User: The target is a bacterial CBS domain-containing protein, possibly just one domain of it, and the binder is a 73-residue minibinder.

Target sequence: MELKEIMKSPVITVNKDATIKECGDILEKHVINGAPVVDDDRVVGVITRADIFKSILPRYPEIFKDERSLSNLEYIKERISKVTRLKVTEVMGSPAMTLDQDTPVCKAGSILILRKIKQMPIMKDDQLVGIVTLTDIFRFVMKTAGQN

Starting binder: MTLEELYAVAMSLANDVIEVAFEEDVEFEEVEEAFETILRLISKYATKEQLKEIGKELESILENLREEIEARQ

Modelled complex:
């Protein structure tokens, strides 16, 4: 059982030069939680809604400097405005790691576990052909094991 | 799920993690964290007793691995 049998395809991508606003619009339009970030045909990372949300939250030292930081609507609006103008490459998960579509599912699961990766772009040679999540891999593995 | 089914999944993932770790010179602490992740993922399908049994085996594997890695350094 290989990744090409469980991967999600076709893959919606985000250009490396896109802003977070543009990325958010793409994710909403396609009703997806994340997408590969590409430079032409080359995968350079993965961006998720969680990455964007984390970028809006103040950093640890900022929280201690301003008691109102999380409870102040104006502060949050200001953070949202700043973050939406950033480039996806400033927020995305990197380095970009990919796996070949012929990778065995259990091996892929172990790689994602070891590398702490939740979403993985899947390649056929140099072509982006799909995406998998650790959750989908593990759910498939457990379903298969329970059928015996 | 039966203990045997859960055990097979856990050991298959653990073995593959170890294989990748040796191929890529990954630190022991990262393998240890990976085994903790395996247990967390399995916990959704396992009873407390099943999880304890599998965790005990994974811990034994980690101890042997620690000794092997230290011998190579």
């Amino acid at each position: 059982m290989e990744l090409k049998e469980i991967m999600k395809s076709p893959v919606i991508t985000v250009n490396k030069d896109a802003t977070i606003k543009e990325c958010g619009d793409i994710l909403e339009k396609h009703v997806i939680n994340g997408a590969p970030v590409v430079d032409d045909d080359r995968v350079v990372g993965v961006i998720t809604r969680a990455d964007i949300f984390k970028s809006i939250l103040p950093r640890y030292p900022e929280i201690f400097k301003d008691e109102r930081s999380l409870s102040n609507l104006e502060y949050i609006k200001e953070r949202i405005s700043k973050v939406t103008r950033l480039k996806v490459t400033e927020v995305m998960g990197s380095p970009a790691m990919t796996l070949d579509q012929d990778t065995p599912v259990c091996k892929a699961g172990s790689i994602l576990i070891l590398r702490k990766i939740k979403q993985m772009p899947i390649m056929k040679d140099d072509q982006l052909v799909g995406i998998v999540t650790l959750t989908d891999i593990f759910r498939f593995v457990m379903k298969t094991a329970g059928q015996n | 799920m039966t203990l045997e089914e859960l055990y097979a999944v856990a050991m298959s993932l653990a073995n593959d993690v170890i294989e990748v770790a040796f191929e890529e010179d990954v630190e022991f602490e990262e393998v240890e964290e990976a085994f903790e992740t395996i247990l967390r993922l399995i916990s959704k399908y396992a009873t407390k007793e099943q999880l304890k049994e599998i965790g005990k085996e994974l811990e034994s594997i980690l101890e042997n691995l620690r000794e092997e890695i230290e011998a190579r350094q």

What does the site look like?

Advisor: It is mostly helical. One stretch of the target runs from Cys106 through Ser110, Ile113 and Leu114 to the positively charged Arg115 and Lys116, and another carries Phe138, Val141, Met142 and Ala145. The binder lays two helices across them. Every structure and outcome here is computed, with nothing measured.

User: Each candidate is built on the best design so far, the incumbent, and I name replacements by binder position. How does Leu6→Tyr with Glu30→Lys compare with the starting design in affinity?

Advisor: It is predicted to fall far short. Leu6, in the first helix, only grazes the target's Met142, and Glu30, in the second, grazes Leu114. The candidate has no reliable docked structure. Lysine may be unwelcome near the target's positive charges, but tyrosine could also be responsible.

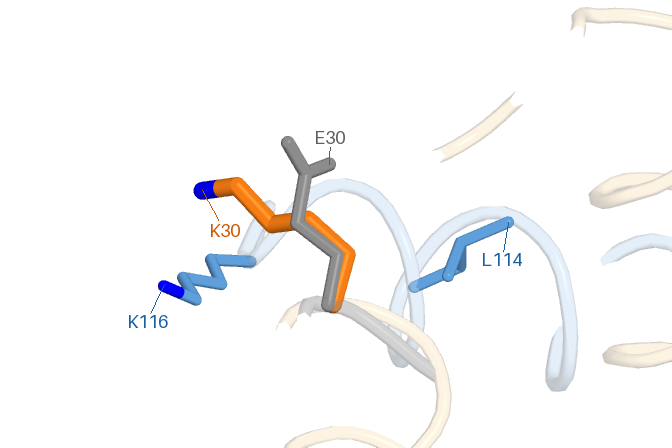
Glu30→Lys overlaid on the incumbent's pose near Leu114 and Lys116, with the old side chain gray, the new one orange and target residues blue. In every panel, a dashed line is a polar contact in that particular model; the text follows the consensus of the predictions, so the two can differ.

User: Is Leu13→Asp with Glu24→Met likely to gain or lose affinity?

Advisor: It is likely to lose a great deal. Leu13, in the first helix, rests against the target's Ile113 and Phe138 and makes a backbone hydrogen bond to Ser110. Glu24, in the loop, forms a salt bridge with Arg115. The candidate cannot be placed confidently, plausibly because it puts a charge on a greasy surface and also removes an ion pair.

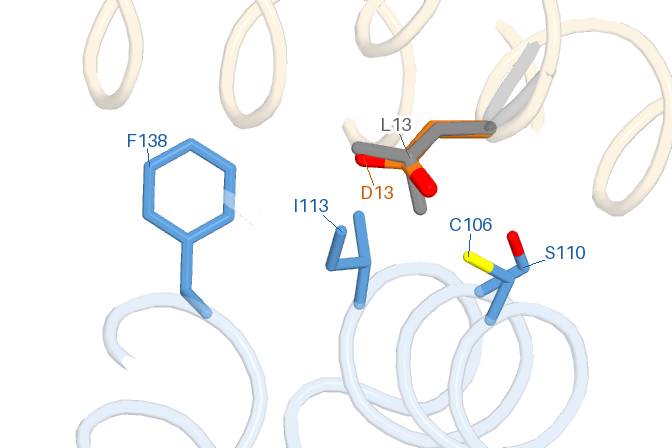
Leu13→Asp overlaid on the incumbent's pose near Ser110, Ile113 and Phe138.

User: How would you describe the impact of Glu33→Arg with Ala34→Val on binding?

Advisor: Strongly negative, by prediction. In the second helix, Glu33 pairs with the target's Lys116 and Ala34 sits against Leu114. No dependable pose emerges. Arginine would turn attraction into repulsion, and branched valine may crowd the space that alanine fills.

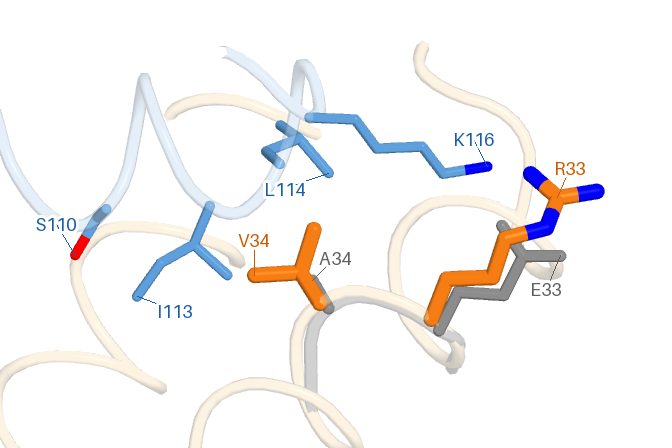
Glu33→Arg and Ala34→Val overlaid on the incumbent's pose near Leu114 and Lys116.

User: How does Leu6→Phe with Ile42→Leu compare with the incumbent?

Advisor: Its predicted affinity matches closely. Phe6 settles against the target's Met142, which Leu6 only brushes. Leu42, in the second helix, keeps isoleucine's contact with Phe138 and also reaches Met142. Both suit the hydrophobic surface, yet the extra contact brings no clear gain, so the incumbent stays.

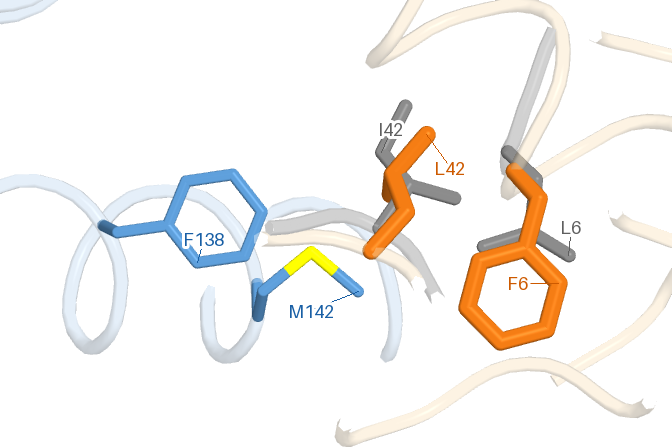
Leu6→Phe and Ile42→Leu beside Phe138 and Met142.

User: Would Leu41→Arg with Tyr45→Leu gain or lose affinity?

Advisor: A heavy loss is expected. The second helix covers the target's Phe138 with both residues, Leu41 also touching Ile113 and Tyr45 touching Met142. The candidate's placement is uncertain. Burying arginine there is probably costly, and leucine offers less surface than the tyrosine ring.

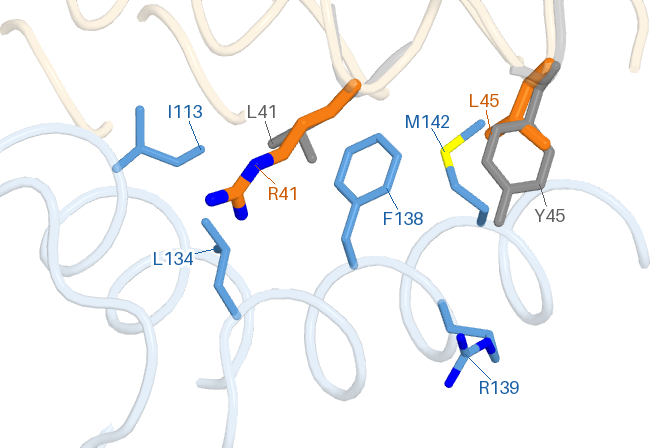
Leu41→Arg and Tyr45→Leu overlaid on the incumbent's pose near Ile113, Phe138 and Met142.

User: What is the impact of Glu5→Asp with Ala34→Glu?

Advisor: Very negative, most likely. Glu5, early in the first helix, only skims the target's Ala145, Gly146 and Asn148, and aspartate keeps its charge. Glu34 would push a larger, charged group toward Leu114. That looks the likelier reason no credible complex appears, though it is not tested alone.

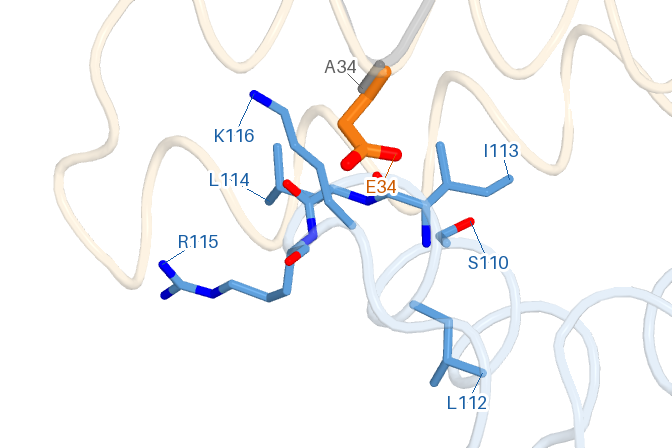
Ala34→Glu overlaid on the incumbent's pose near Ile113, Leu114 and Arg115.

User: How does Ala21→Lys with Ile42→Leu measure up?

Advisor: It is modelled as about equal, so neither replacement is kept. Lys21, in the first helix, stays at the fringe of the target's Leu114, as alanine does. Leu42 again touches Phe138 and Met142, while the binder's Val20 loses Ile111. Leucine now appears tolerated at 42 with either partner replacement.

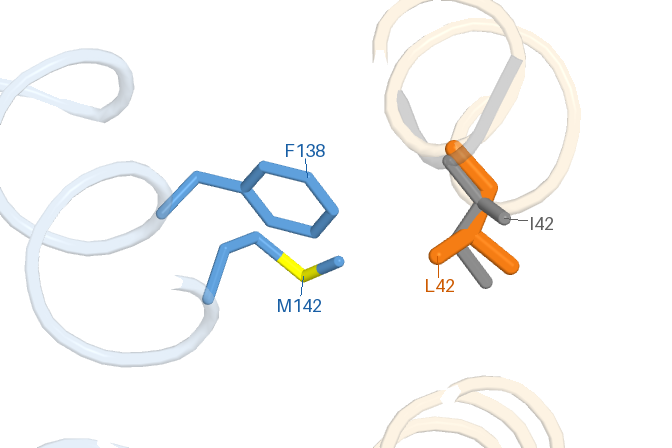
Ile42→Leu beside Phe138 and Met142.

User: Is affinity likely to rise or fall with Val9→Tyr and Val17→Ile?

Advisor: It is likely to fall sharply. In the first helix, Val9 nestles against the target's Val141 and Met142, and Val17 against Ser110. The candidate yields no trustworthy pose. Both side chains grow, tyrosine especially, so crowding is a reasonable guess.

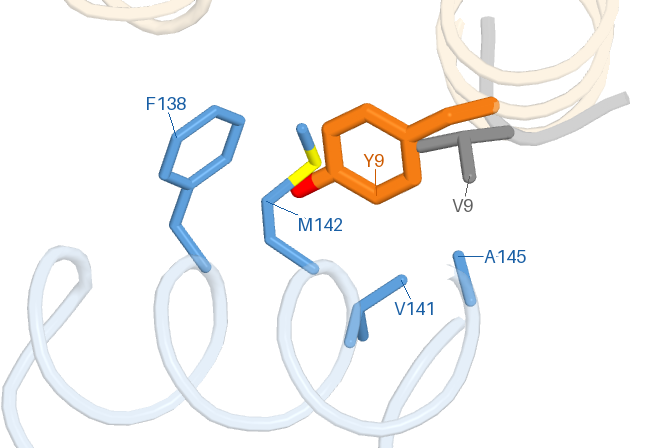
Val9→Tyr near Phe138, Val141, Met142 and Ala145.

User: How would you describe the effect of Glu33→Val with Ala34→Arg?

Advisor: Strongly negative in the prediction, with no well-defined complex. Valine cannot make Glu33's salt bridge to the target's Lys116. Arginine at 34 would bring bulk against Leu114 and positive charge near Arg115. Either could be enough.

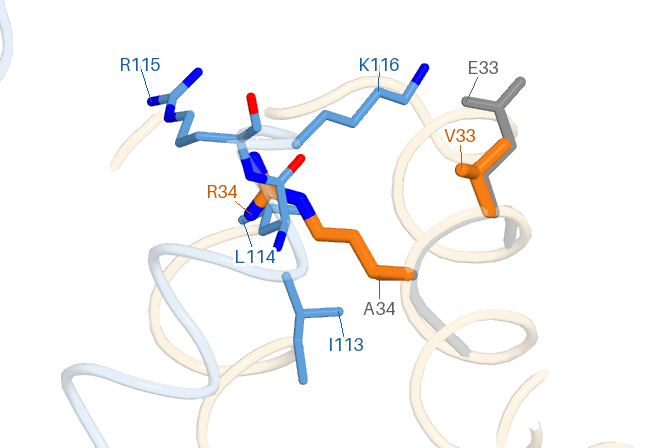
Glu33→Val and Ala34→Arg overlaid on the incumbent's pose near Leu114, Arg115 and Lys116.

User: Where does Glu30→Trp with Leu41→Tyr stand against the incumbent?

Advisor: Far below it in predicted affinity. Glu30 is peripheral to the target's Leu114, whereas Leu41 fits against Ile113 and Phe138. A rigid ring with a hydroxyl may suit that spot poorly, but the docking is too uncertain to separate this from tryptophan's effect.

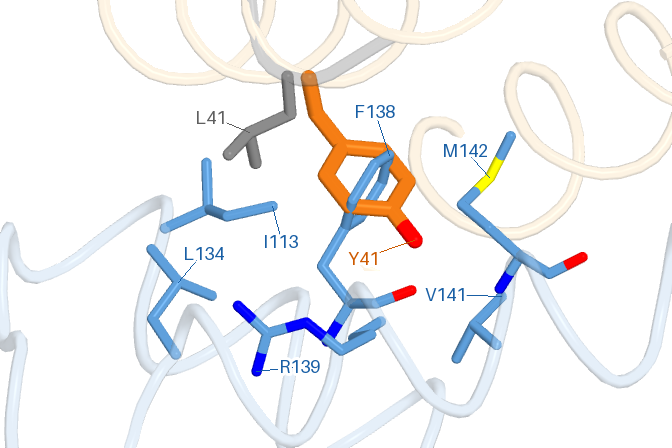
Leu41→Tyr overlaid on the incumbent's pose near Ile113, Leu134 and Phe138.

User: Does Glu5→Val with Asp16→Gly gain or lose affinity?

Advisor: It is predicted to gain a great deal, and it becomes the incumbent. Val5 rests on the target's Ala145, which glutamate only skims. Asp16, in the first helix, brushes Cys106, Lys107 and Ser110, while Gly16 brushes only Ser110. Elsewhere the binder's Leu13 gains contact with Gly109, Val17 with Leu114 and Glu33 with Lys116, while Met1 leaves Ala145 and Val20 leaves Ile111. Valine's nonpolar surface suits alanine, and removing aspartate may let the helix settle closer, but the credit cannot be divided.

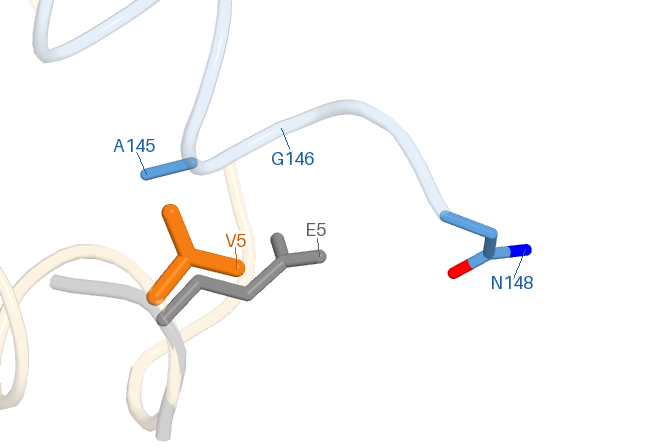
Glu5→Val beside Ala145, Gly146 and Asn148.

User: On that background, what is the impact of Val26→Trp with Ala34→Trp?

Advisor: Severely negative, most likely. Val26, in the loop, lies against the target's Leu114, and Ala34 now touches both Ile113 and Leu114. The candidate finds no convincing fit. Two tryptophans probably need more room than exists around Leu114.

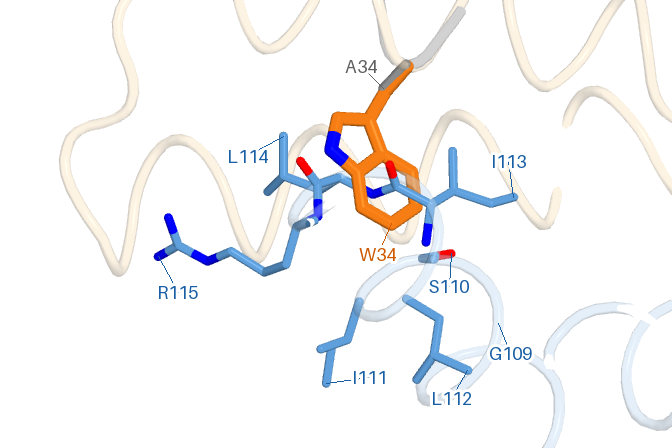
Ala34→Trp overlaid on the incumbent's pose near Ser110, Ile113 and Leu114.

User: How does Val20→Phe with Ala21→Arg compare?

Advisor: It is predicted to fall short. Val20, in the first helix, touches the target's Leu114, and Phe20 adds Ile111 and Arg115. Arg21 has no steady contact where alanine brushes Leu114, and the binder's Ala34 loses Ile113. The ring may nudge the helices out of place, or arginine may be repelled by Arg115, although lysine at 21 appears tolerated. The contacts do not settle it.

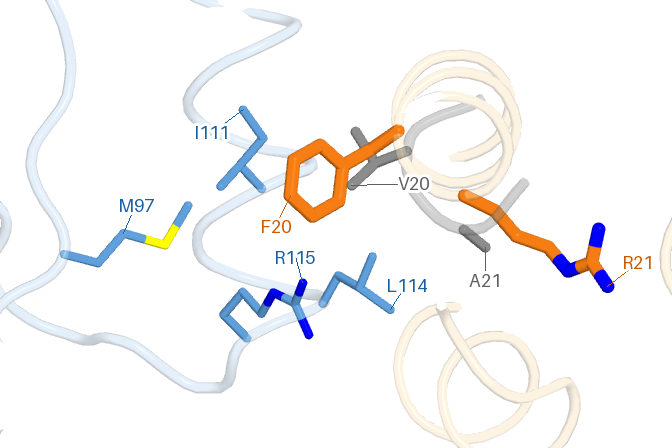
Val20→Phe and Ala21→Arg near Ile111, Leu114 and Arg115.

User: Is Ser12→Asn with Glu30→Gln likely to gain or lose?

Advisor: Likely neither; predicted affinity holds and the incumbent stays. Position 12, in the first helix, just brushes the target's Cys106 and Ser110 before and after, and position 30 does the same with Leu114 and Arg115. These edge positions seem to accept modest polar changes.

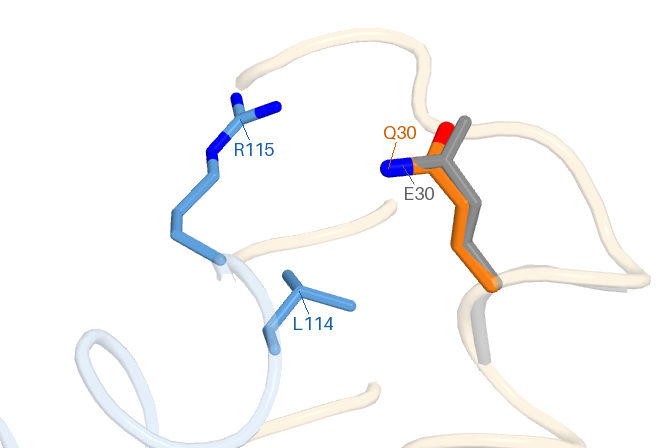
Glu30→Gln beside Leu114 and Arg115.

User: What do Ala34→Gly and Leu41→Thr do to binding?

Advisor: They are expected to weaken it greatly, leaving the pose unresolved. Glycine removes the methyl group touching the target's Ile113 and Leu114, and threonine would cover Ile113 and Phe138 less well than leucine. Both also favor helices less. With the earlier candidates, this suggests that the two positions need a close match in size and chemistry.

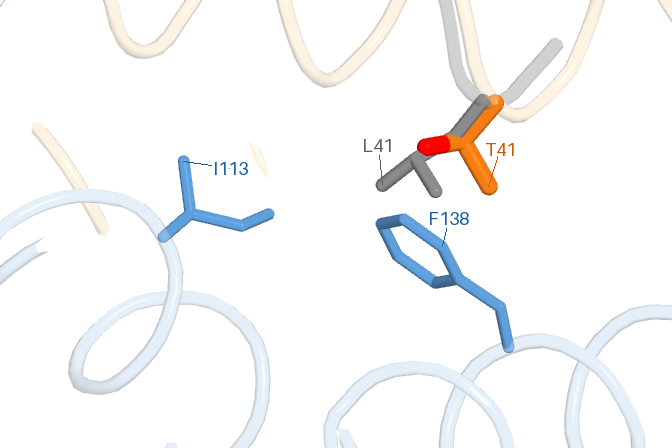
Leu41→Thr beside Ile113 and Phe138.

User: How does Leu13→Phe with Val20→Leu compare with the incumbent?

Advisor: It outperforms it in the prediction and takes its place. Phe13 keeps leucine's contacts with the target's Cys106, Gly109, Ile113 and Phe138, plus the backbone hydrogen bond to Ser110, and extends to Ile137 and Val141. Leu20 adds Ser110 and Ile111 to Leu114. The binder's Leu41 gains Leu134, while Val17 loses Leu114 and Ala34 loses Ile113. The ring seems to fill a hydrophobic hollow, and flexible leucine may fit at 20 more easily than phenylalanine, but neither replacement is isolated.

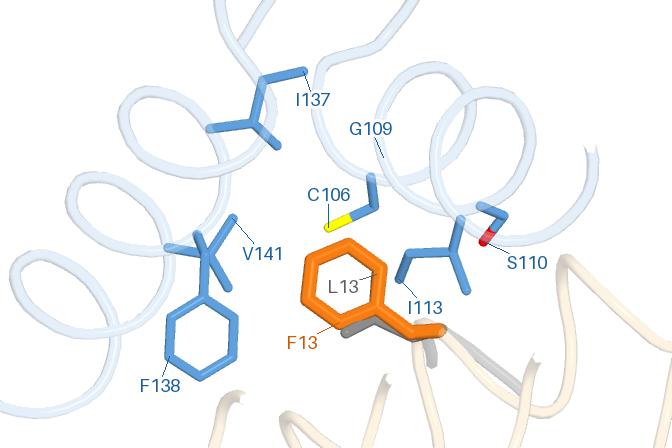
Leu13→Phe among Cys106, Gly109, Ile113, Ile137, Phe138 and Val141.

User: Would Val17→Lys with Ile42→Phe gain or lose affinity?

Advisor: It would probably lose heavily, and its binding mode is unclear. Lysine puts a long, charged chain where Val17 meets the target's Ser110. Phenylalanine may overfill the space by Phe138, which accepts isoleucine or leucine at 42.

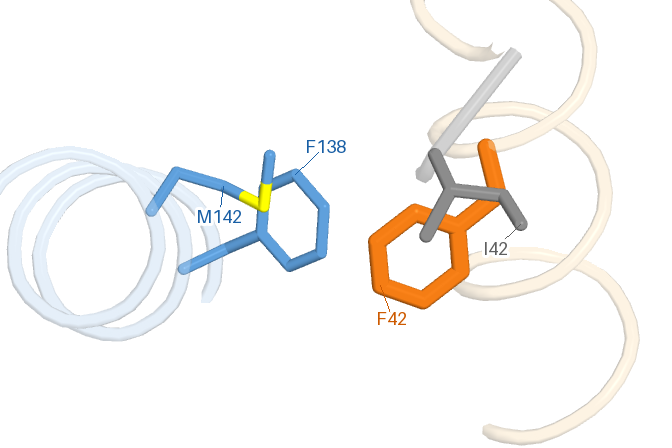
Ile42→Phe overlaid on the incumbent's pose near Phe138 and Met142.

User: How would you describe the impact of Phe13→His with Glu30→Gln?

Advisor: Strongly negative, as computed. His13 keeps the target's Gly109, Ile113, Phe138 and Val141 and the backbone bond to Ser110, but loses Cys106 and Ile137. Gln30 brushes Leu114 and Arg115, and the binder's Val9 gains Phe138 while Ala34 regains Ile113. Since Gln30 appears harmless in an earlier candidate, the smaller, more polar ring at 13 is the probable cause.

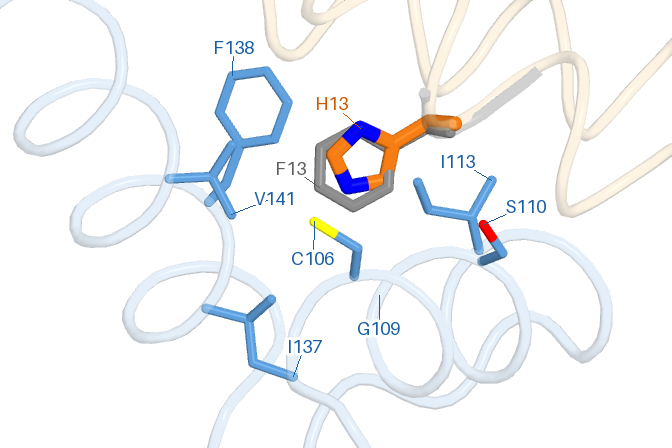
Phe13→His among Cys106, Gly109, Ile113, Ile137, Phe138 and Val141.

User: Which design comes out best overall?

Advisor: The one carrying Glu5→Val, Leu13→Phe, Asp16→Gly and Val20→Leu. It is predicted to bind far better than the start, with a confidently modelled interface.

Its sequence: MTLEVLYAVAMSFANGVIELAFEEDVEFEEVEEAFETILRLISKYATKEQLKEIGKELESILENLREEIEARQ

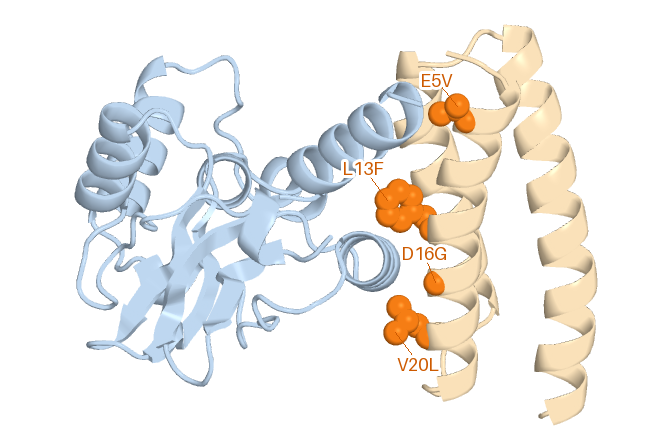
The final complex, with the target pale blue, the binder pale orange and side chains that differ from the start as orange spheres.

User: What does this target want from a binder?

Advisor: The predictions favor a closely fitted hydrophobic face, though paired replacements leave individual preferences as inferences. On the binder's first helix, that means phenylalanine at 13 reaching between the target's Ile113 and Phe138, leucine at 20 against Ile111 and Leu114, compact valines at 5, 9 and 17, and glycine at 16. On the second, it means alanine at 34 against Leu114, with Leu41, isoleucine or leucine at 42, and Tyr45 covering Phe138. At the edge, the binder's Glu24 and Glu33 complement the target's Arg115 and Lys116.

The predictions disfavor candidates that put charged or polar groups at 13, 17 or 41, resize Ala34, force large rings into 9, 26, 41 or 42, or give up either salt bridge. Added contact alone does not ensure better predicted binding, so each side chain should match the space and chemistry it faces.